# Mutations in a minibinder against the KH domain of Era

The site on the KH type-2 domain of the GTPase Era from Leifsonia xyli subsp. xyli posed a mixed chemical problem: aliphatic side chains from helices, strands and a loop lay alongside charged groups and exposed backbone. A 75-residue helical minibinder had to accommodate all of them.

Target sequence: VEDELPHSLAVTIDDLVERDDKDLLEIYANLFVERDSQKAIVIGKGGSRIREVGATAREPIEALLGRHVFLSIRVKVAK

Starting binder sequence: SKEKEIEIYFLLTKVAKAIAKGVFTKNGKKKMALAAAQPFINIIKSKGMDKNPEVGKALDELKELEEEIKKAIAQ

Every structure and effect reported here came from computational prediction, not measurement.

In the starting design, binder helix 1 laid Ile8, Leu11, Leu12, Val15 and Ile19 against the target's helices and strands, and paired Glu7 with target Arg49. Binder helix 2 covered the region around target Pro60 and Leu64. Each variant was made from the running best, initially this design, and compared with it.

Round 1. K14A with K31E ranked worse, and neither was kept. Lys14, in binder helix 1, had rested against target Leu9, while Lys31, in helix 2, had only grazed target Glu18 and Arg67. The variant could not be placed reliably. Shortening the first lysine may have cost nonpolar contact, but the charge reversal at the second could also have contributed.

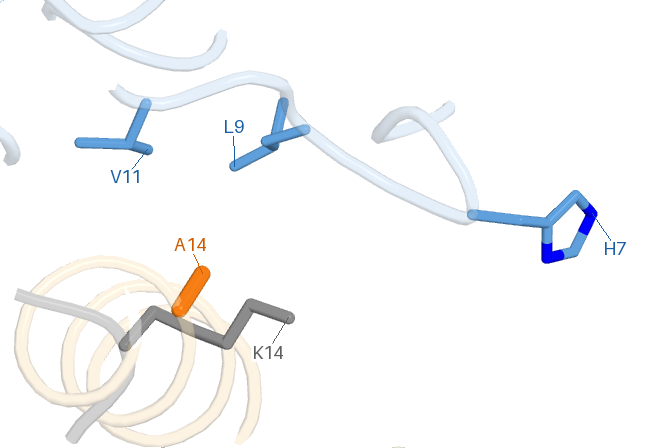
K14A near target His7, Leu9 and Val11, with the old side chain gray, the new one orange and target residues blue. The close-ups each come from a single predicted structure, whose polar contacts are dashed; the text goes by what most predictions agree on, which may be fewer bonds.

Round 2. K4D with A36L ranked far better and became the running best. In binder helix 1, Asp4 formed a salt bridge with target Arg49, replacing a like-charged lysine that had hardly reached it. In helix 2, Ala36 had made a backbone hydrogen bond to target Leu64, whereas Leu36 packed against target Ile61 and Leu64. Binder Lys29 also gained a salt bridge to target Glu18, although some packing elsewhere was lost. Charge pairing and greater hydrophobic burial were both plausible causes.

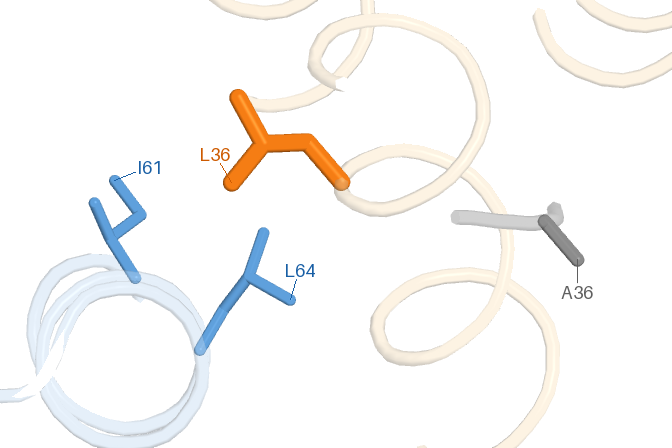
A36L beside target Ile61 and Leu64, with the two designs superimposed.

Round 3. With N27R and L36W, the modelled interface deteriorated sharply, and the pair was discarded. Binder Asn27, in helix 1, had been marginal to target Leu16, while binder Leu36 had sat against target Ile61 and Leu64. No dependable pose emerged. The indole may have been too large for a space that suited leucine, though the arginine could not be cleared of blame.

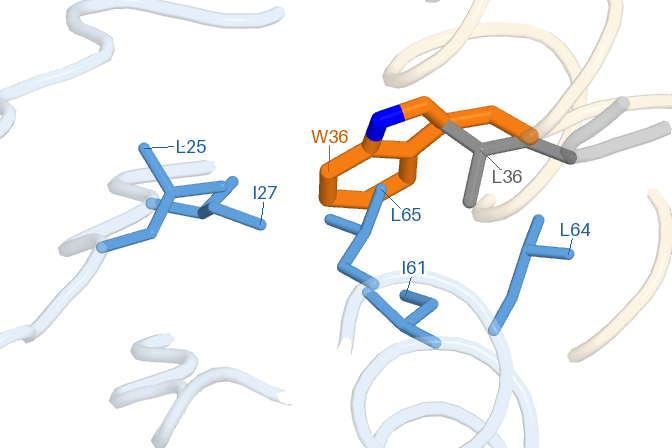
L36W among target Leu25, Ile27, Ile61, Leu64 and Leu65.

Round 4. I19A with E54F ranked far lower and was dropped. Binder Ile19, in helix 1, had spanned target Ile27 on a strand and Ile61 on a helix; Glu54, in binder helix 3, had only brushed target His7. The variant's placement was uncertain. Alanine probably left a hydrophobic gap, but its effect was not separated from that of the phenylalanine.

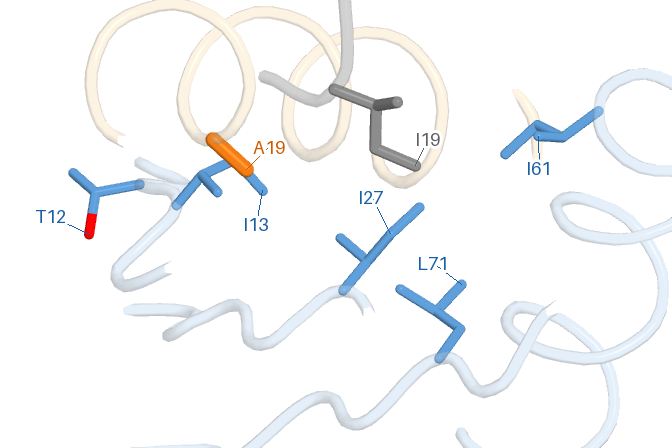
I19A near target Ile27, Ile61 and Leu71, with the two designs superimposed.

Round 5. K26E with E54N was computed to be highly unfavorable, leaving the running best unchanged. Lys26, in binder helix 1, had made only glancing contact with target Ile13 and Asp14, as had binder Glu54 with target His7. The variant had no reliable pose, and these light contacts did not explain so large a loss. Repulsion between the new glutamate and target Asp14 was one possibility.

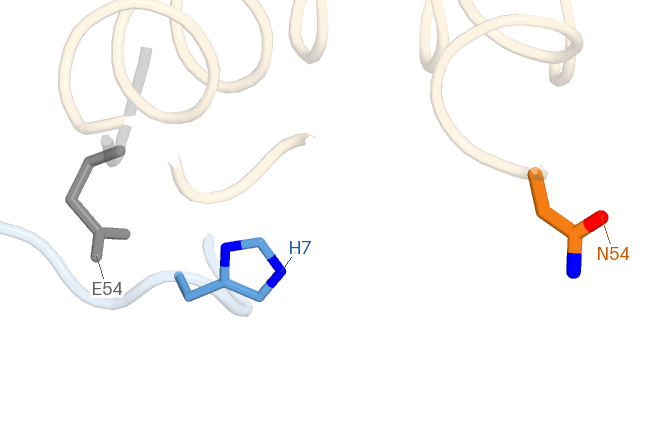
E54N beside target His7, with the two designs superimposed.

Round 6. F10W and K14R, both in binder helix 1, ranked worse and were not retained. Trp10 kept the phenylalanine's contacts with target Leu5 and Leu9 and added Pro6. Lys14 had hydrogen-bonded to the backbone of target His7 and Leu9, but Arg14 kept only the bond to Leu9, and binder Leu11 lost contact with target Leu5. The larger side chains may have fitted this loop less well.

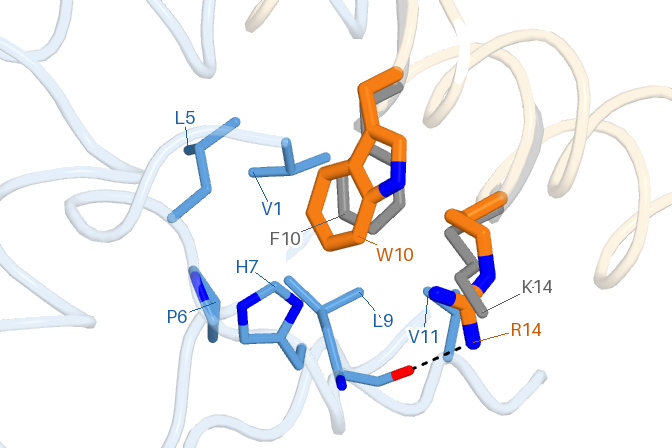
F10W and K14R against target Leu5, Pro6, His7 and Leu9.

Round 7. F10H with L12H ranked far worse and was set aside. In binder helix 1, Phe10 had covered target Leu5 and Leu9, and Leu12 had lain against target Thr56 and Ala57. No trustworthy arrangement was predicted for the variant. Burying polar imidazoles without hydrogen-bond partners was a likely cost at either position.

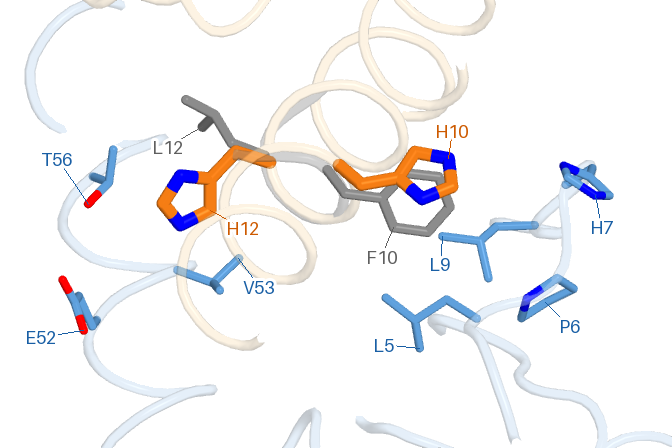
F10H and L12H near target Leu5, Leu9, Val53 and Thr56.

Round 8. E54K alone left the ranking essentially unchanged and was not adopted. Glu54, in binder helix 3, had skimmed target His7, and Lys54 found no persistent partner. The salt bridge between binder Glu7 and target Arg49 disappeared, suggesting that this design depended little on it.

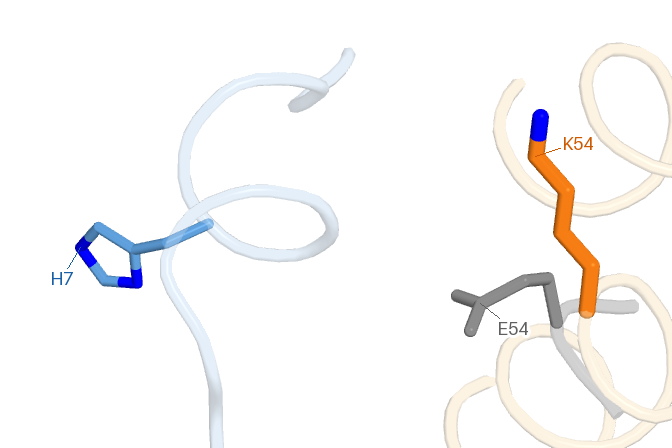
E54K beside target His7.

Round 9. After A18G and G22E in binder helix 1, the modelled interface deteriorated, so the running best stood. Ala18 had packed against target Val11 and Ile13, whereas Gly18 scarcely reached Val11. Binder Glu22, replacing a glycine with little contact, met target Thr12 and Ile13 and hydrogen-bonded to the latter's backbone. However, binder Phe10 and Leu11 lost target Leu9, and binder Val15 lost target Val11. The lost packing appeared to outweigh the gains.

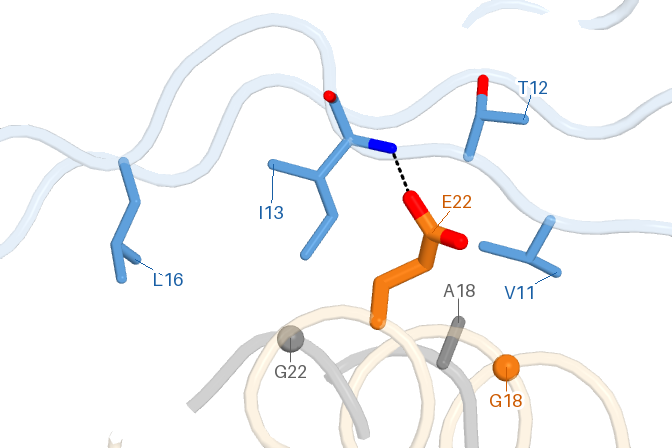
A18G and G22E along target Val11, Thr12, Ile13 and Leu16.

Round 10. D4Y with A18I was computed to be strongly unfavorable and was rejected. In binder helix 1, tyrosine removed the charge that had paired with target Arg49, and isoleucine put a branched side chain where a methyl group had met target Val11 and Ile13. Either lost charge pairing or crowding could have been responsible; the pose was too uncertain to tell.

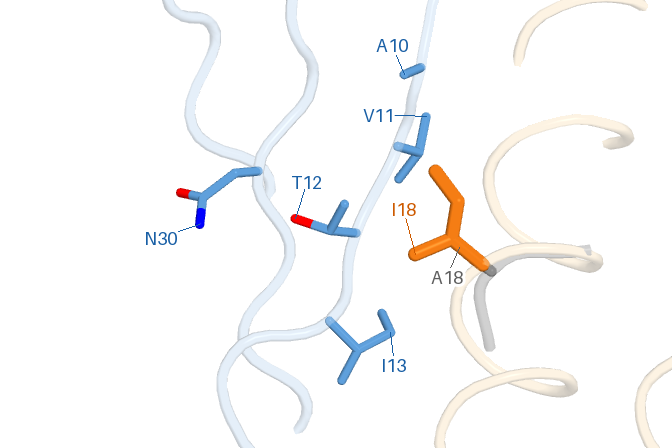
A18I near target Val11, Thr12 and Ile13, with the two designs superimposed.

Round 11. I43T ranked lower, and the isoleucine stayed. Ile43, in binder helix 2, had leaned on target Pro60, while Thr43 held no stable contact. Because this mutation came alone, the loss could be assigned to it. The smaller, more polar threonine presumably covered the proline ring poorly.

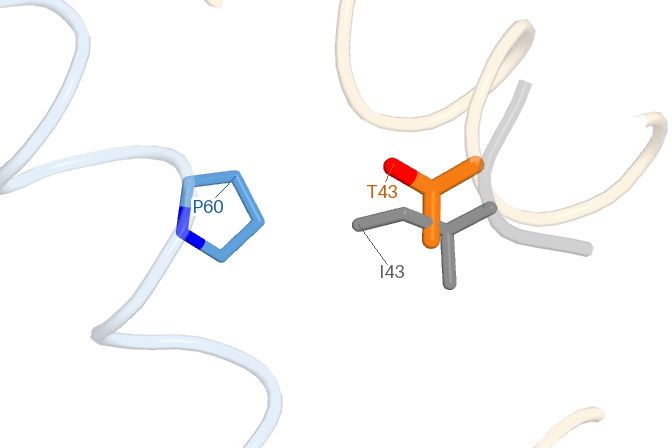
I43T beside target Pro60.

Round 12. V23R with K29N ranked much worse and was not carried forward. Val23, in binder helix 1, had lightly touched target Leu16. Arg23 formed a salt bridge with target Glu18, while replacing Lys29 in the binder loop removed the existing bridge to that glutamate and left no lasting contact. A salt bridge from a different position was apparently no substitute, although losing the valine may also have mattered.

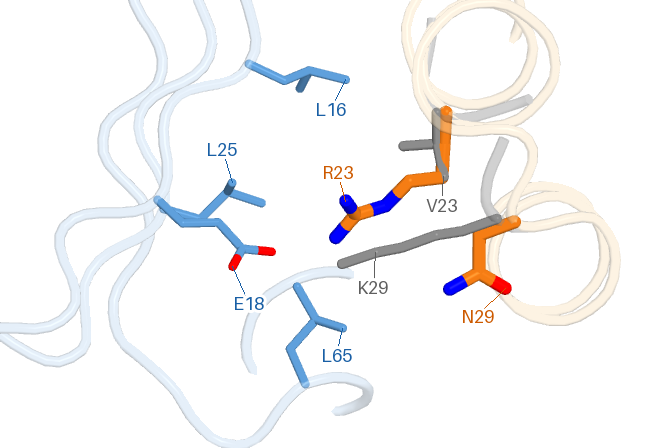
V23R and K29N near target Leu16, Glu18, Leu25 and Leu65.

Round 13. N27T with F40L was computed to be unfavorable, and the running best was retained. Binder Thr27, like the asparagine, stayed at the fringe of target Leu16. Phe40, in binder helix 2, had covered target Ala57, Pro60 and Ile61, but Leu40 no longer reached Ala57. Binder Leu36 also lost target Leu64, although binder Pro39 gained it. Reduced coverage of this target helix was a plausible cause.

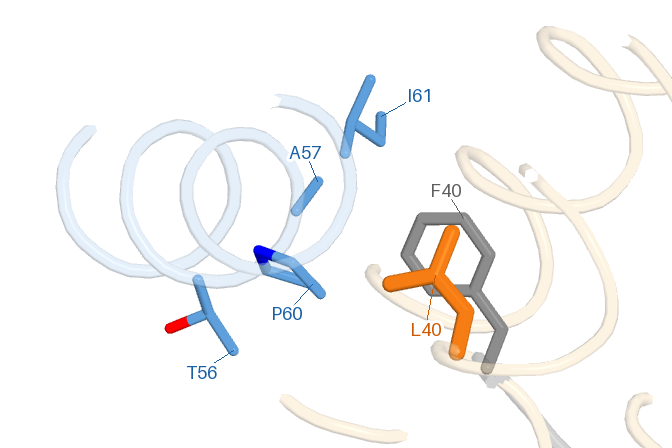
F40L against target Thr56, Ala57, Pro60 and Ile61.

Round 14. N27T alone ranked better and became the running best. Both the old and new residues in binder helix 1 only grazed target Leu16, so the contacts did not explain the gain. The comparison did point to F40L as the unfavorable mutation in round 13.

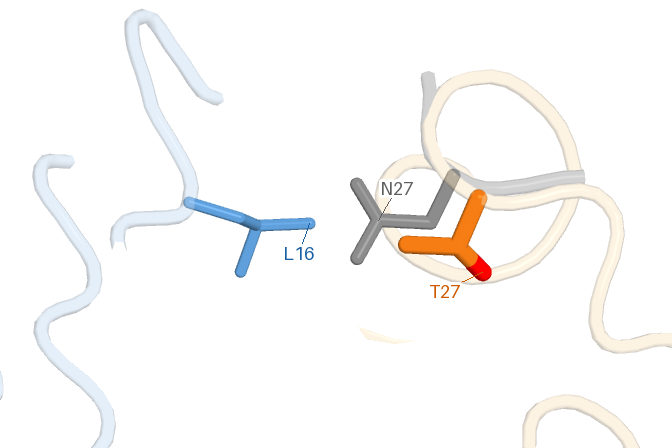
N27T beside target Leu16.

Round 15. E7D with F10R ranked lower, and neither was kept. In binder helix 1, the shorter Asp7 still touched target Leu5 and Arg49 but lost the salt bridge. Binder Arg10 kept target Leu5 and traded packing against Leu9 for a hydrogen bond to the Pro6 backbone. Since that salt bridge had vanished without penalty in round 8, the lost aromatic contact was a reasonable, though unconfirmed, explanation.

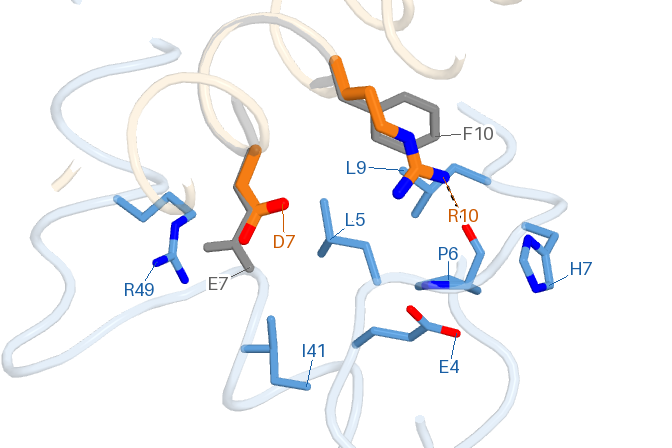
E7D and F10R near target Leu5, Pro6, Leu9 and Arg49.

Round 16. With I8W and K14N, the modelled interface deteriorated greatly, and both were discarded. In binder helix 1, Trp8 retained target Glu52 and Val53 and added Thr56, while Asn14 still touched target Leu9 but lacked the lysine's backbone hydrogen bond. Binder Leu11, Val15 and Ile19 lost target Leu5, Val11 and Ile27, respectively. The bulky ring, the missing bond or both may have unseated the helix.

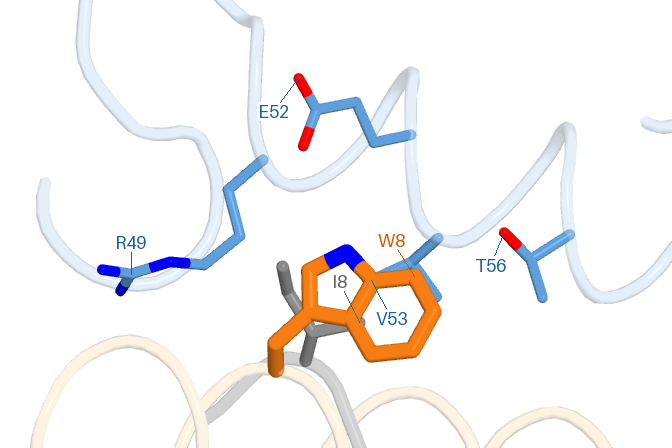
I8W among target Arg49, Glu52, Val53 and Thr56.

Round 17. With P39L and E54K, the modelled interface improved, giving a new running best. Pro39, in binder helix 2, had hardly met target Pro60, whereas Leu39 packed against target Pro60 and Leu64. Binder Lys54, replacing a disengaged glutamate, lay against target Leu5 and His7 and hydrogen-bonded to the Leu5 backbone. Binder Glu7 again lost its salt bridge. Leucine plausibly added burial and regularized the helix, but Lys54 now made contacts absent in round 8, so neither mutation could take sole credit.

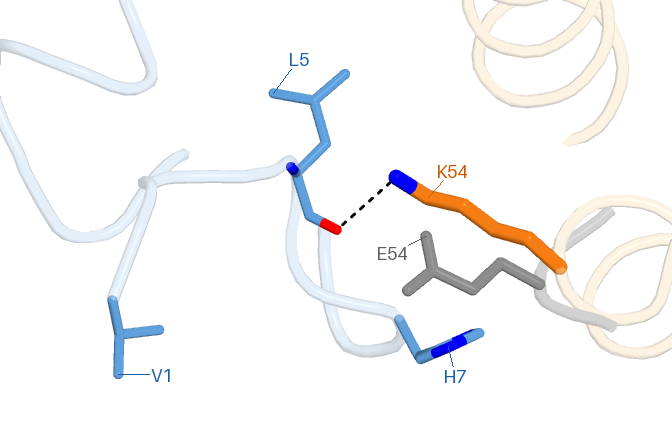
E54K near target Val1, Leu5 and His7.

Round 18. G22W with K26R ranked worse and was dropped. In binder helix 1, Trp22 spread over target Ile13, Asp15 and Leu16, where glycine had made little contact, while Arg26 gave up the lysine's packing against target Ile13. Binder Ile19 lost target Ile61 and Leu71, and binder Val23 lost target Leu16. As in round 9, new contacts at position 22 came with losses elsewhere that may have cost more.

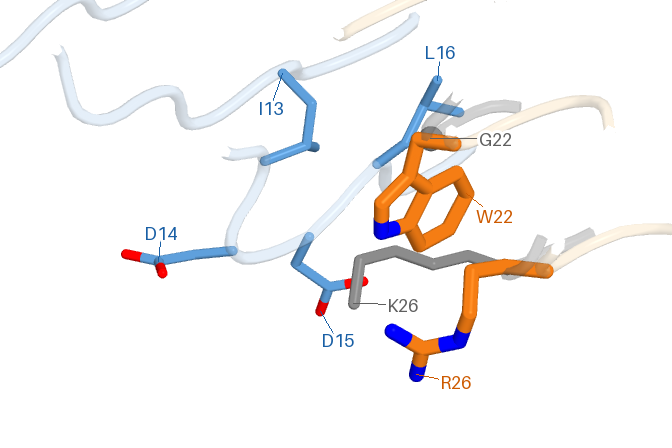
G22W and K26R along target Ile13, Asp14, Asp15 and Leu16.

Round 19. D4E ranked about the same, and the aspartate was retained. Either acid at this position in binder helix 1 formed a salt bridge with target Arg49, suggesting that the flexible arginine tolerated the difference in length.

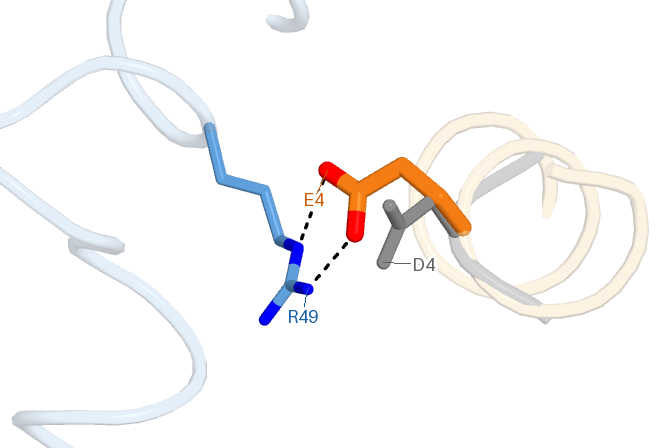
D4E beside target Arg49.

The best design overall was that of round 17, which carried K4D, N27T, A36L, P39L and E54K. It ranked far better than the start, and its interface was predicted with confidence.

Final binder sequence: SKEDEIEIYFLLTKVAKAIAKGVFTKTGKKKMALALAQLFINIIKSKGMDKNPKVGKALDELKELEEEIKKAIAQ

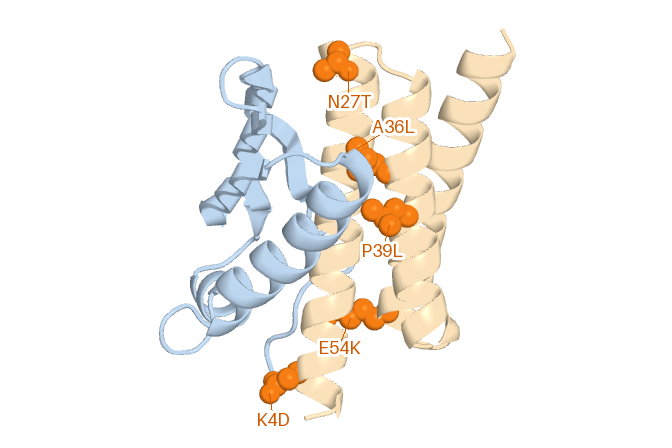
The final complex, with the target pale blue, the binder pale orange and side chains that differ from the start as orange spheres.

The predictions favored a binder with a continuous hydrophobic face across two helices. On helix 1, Ile8, Leu11, Leu12, Val15 and Ile19 covered the target's helices and strands, while Phe10 and Lys14 met the target loop around Leu9 through aromatic packing and hydrogen bonds to its backbone. On helix 2, the favored residues were leucine at 36 and 39, phenylalanine at 40 and isoleucine at 43, facing target Pro60, Ile61 and Leu64; the evidence was most direct for binder positions 40 and 43. At the rim, the predictions favored either acid at binder position 4 opposite target Arg49, Lys29 opposite target Glu18 and, for unexplained reasons, threonine at binder position 27. Binder Lys54 reached the target loop in the final design but was neutral when introduced alone.

The predictions disfavored making the hydrophobic face smaller or more polar. They also went against variants with tryptophan at binder positions 8, 10, 22 or 36, with replacements for the small Ala18 and Gly22 beside the target strand, or with changes at binder Lys14 and Lys26, although all these mutations came in pairs. An added contact was generally not favored when existing packing along helix 1 was lost at several positions near its center.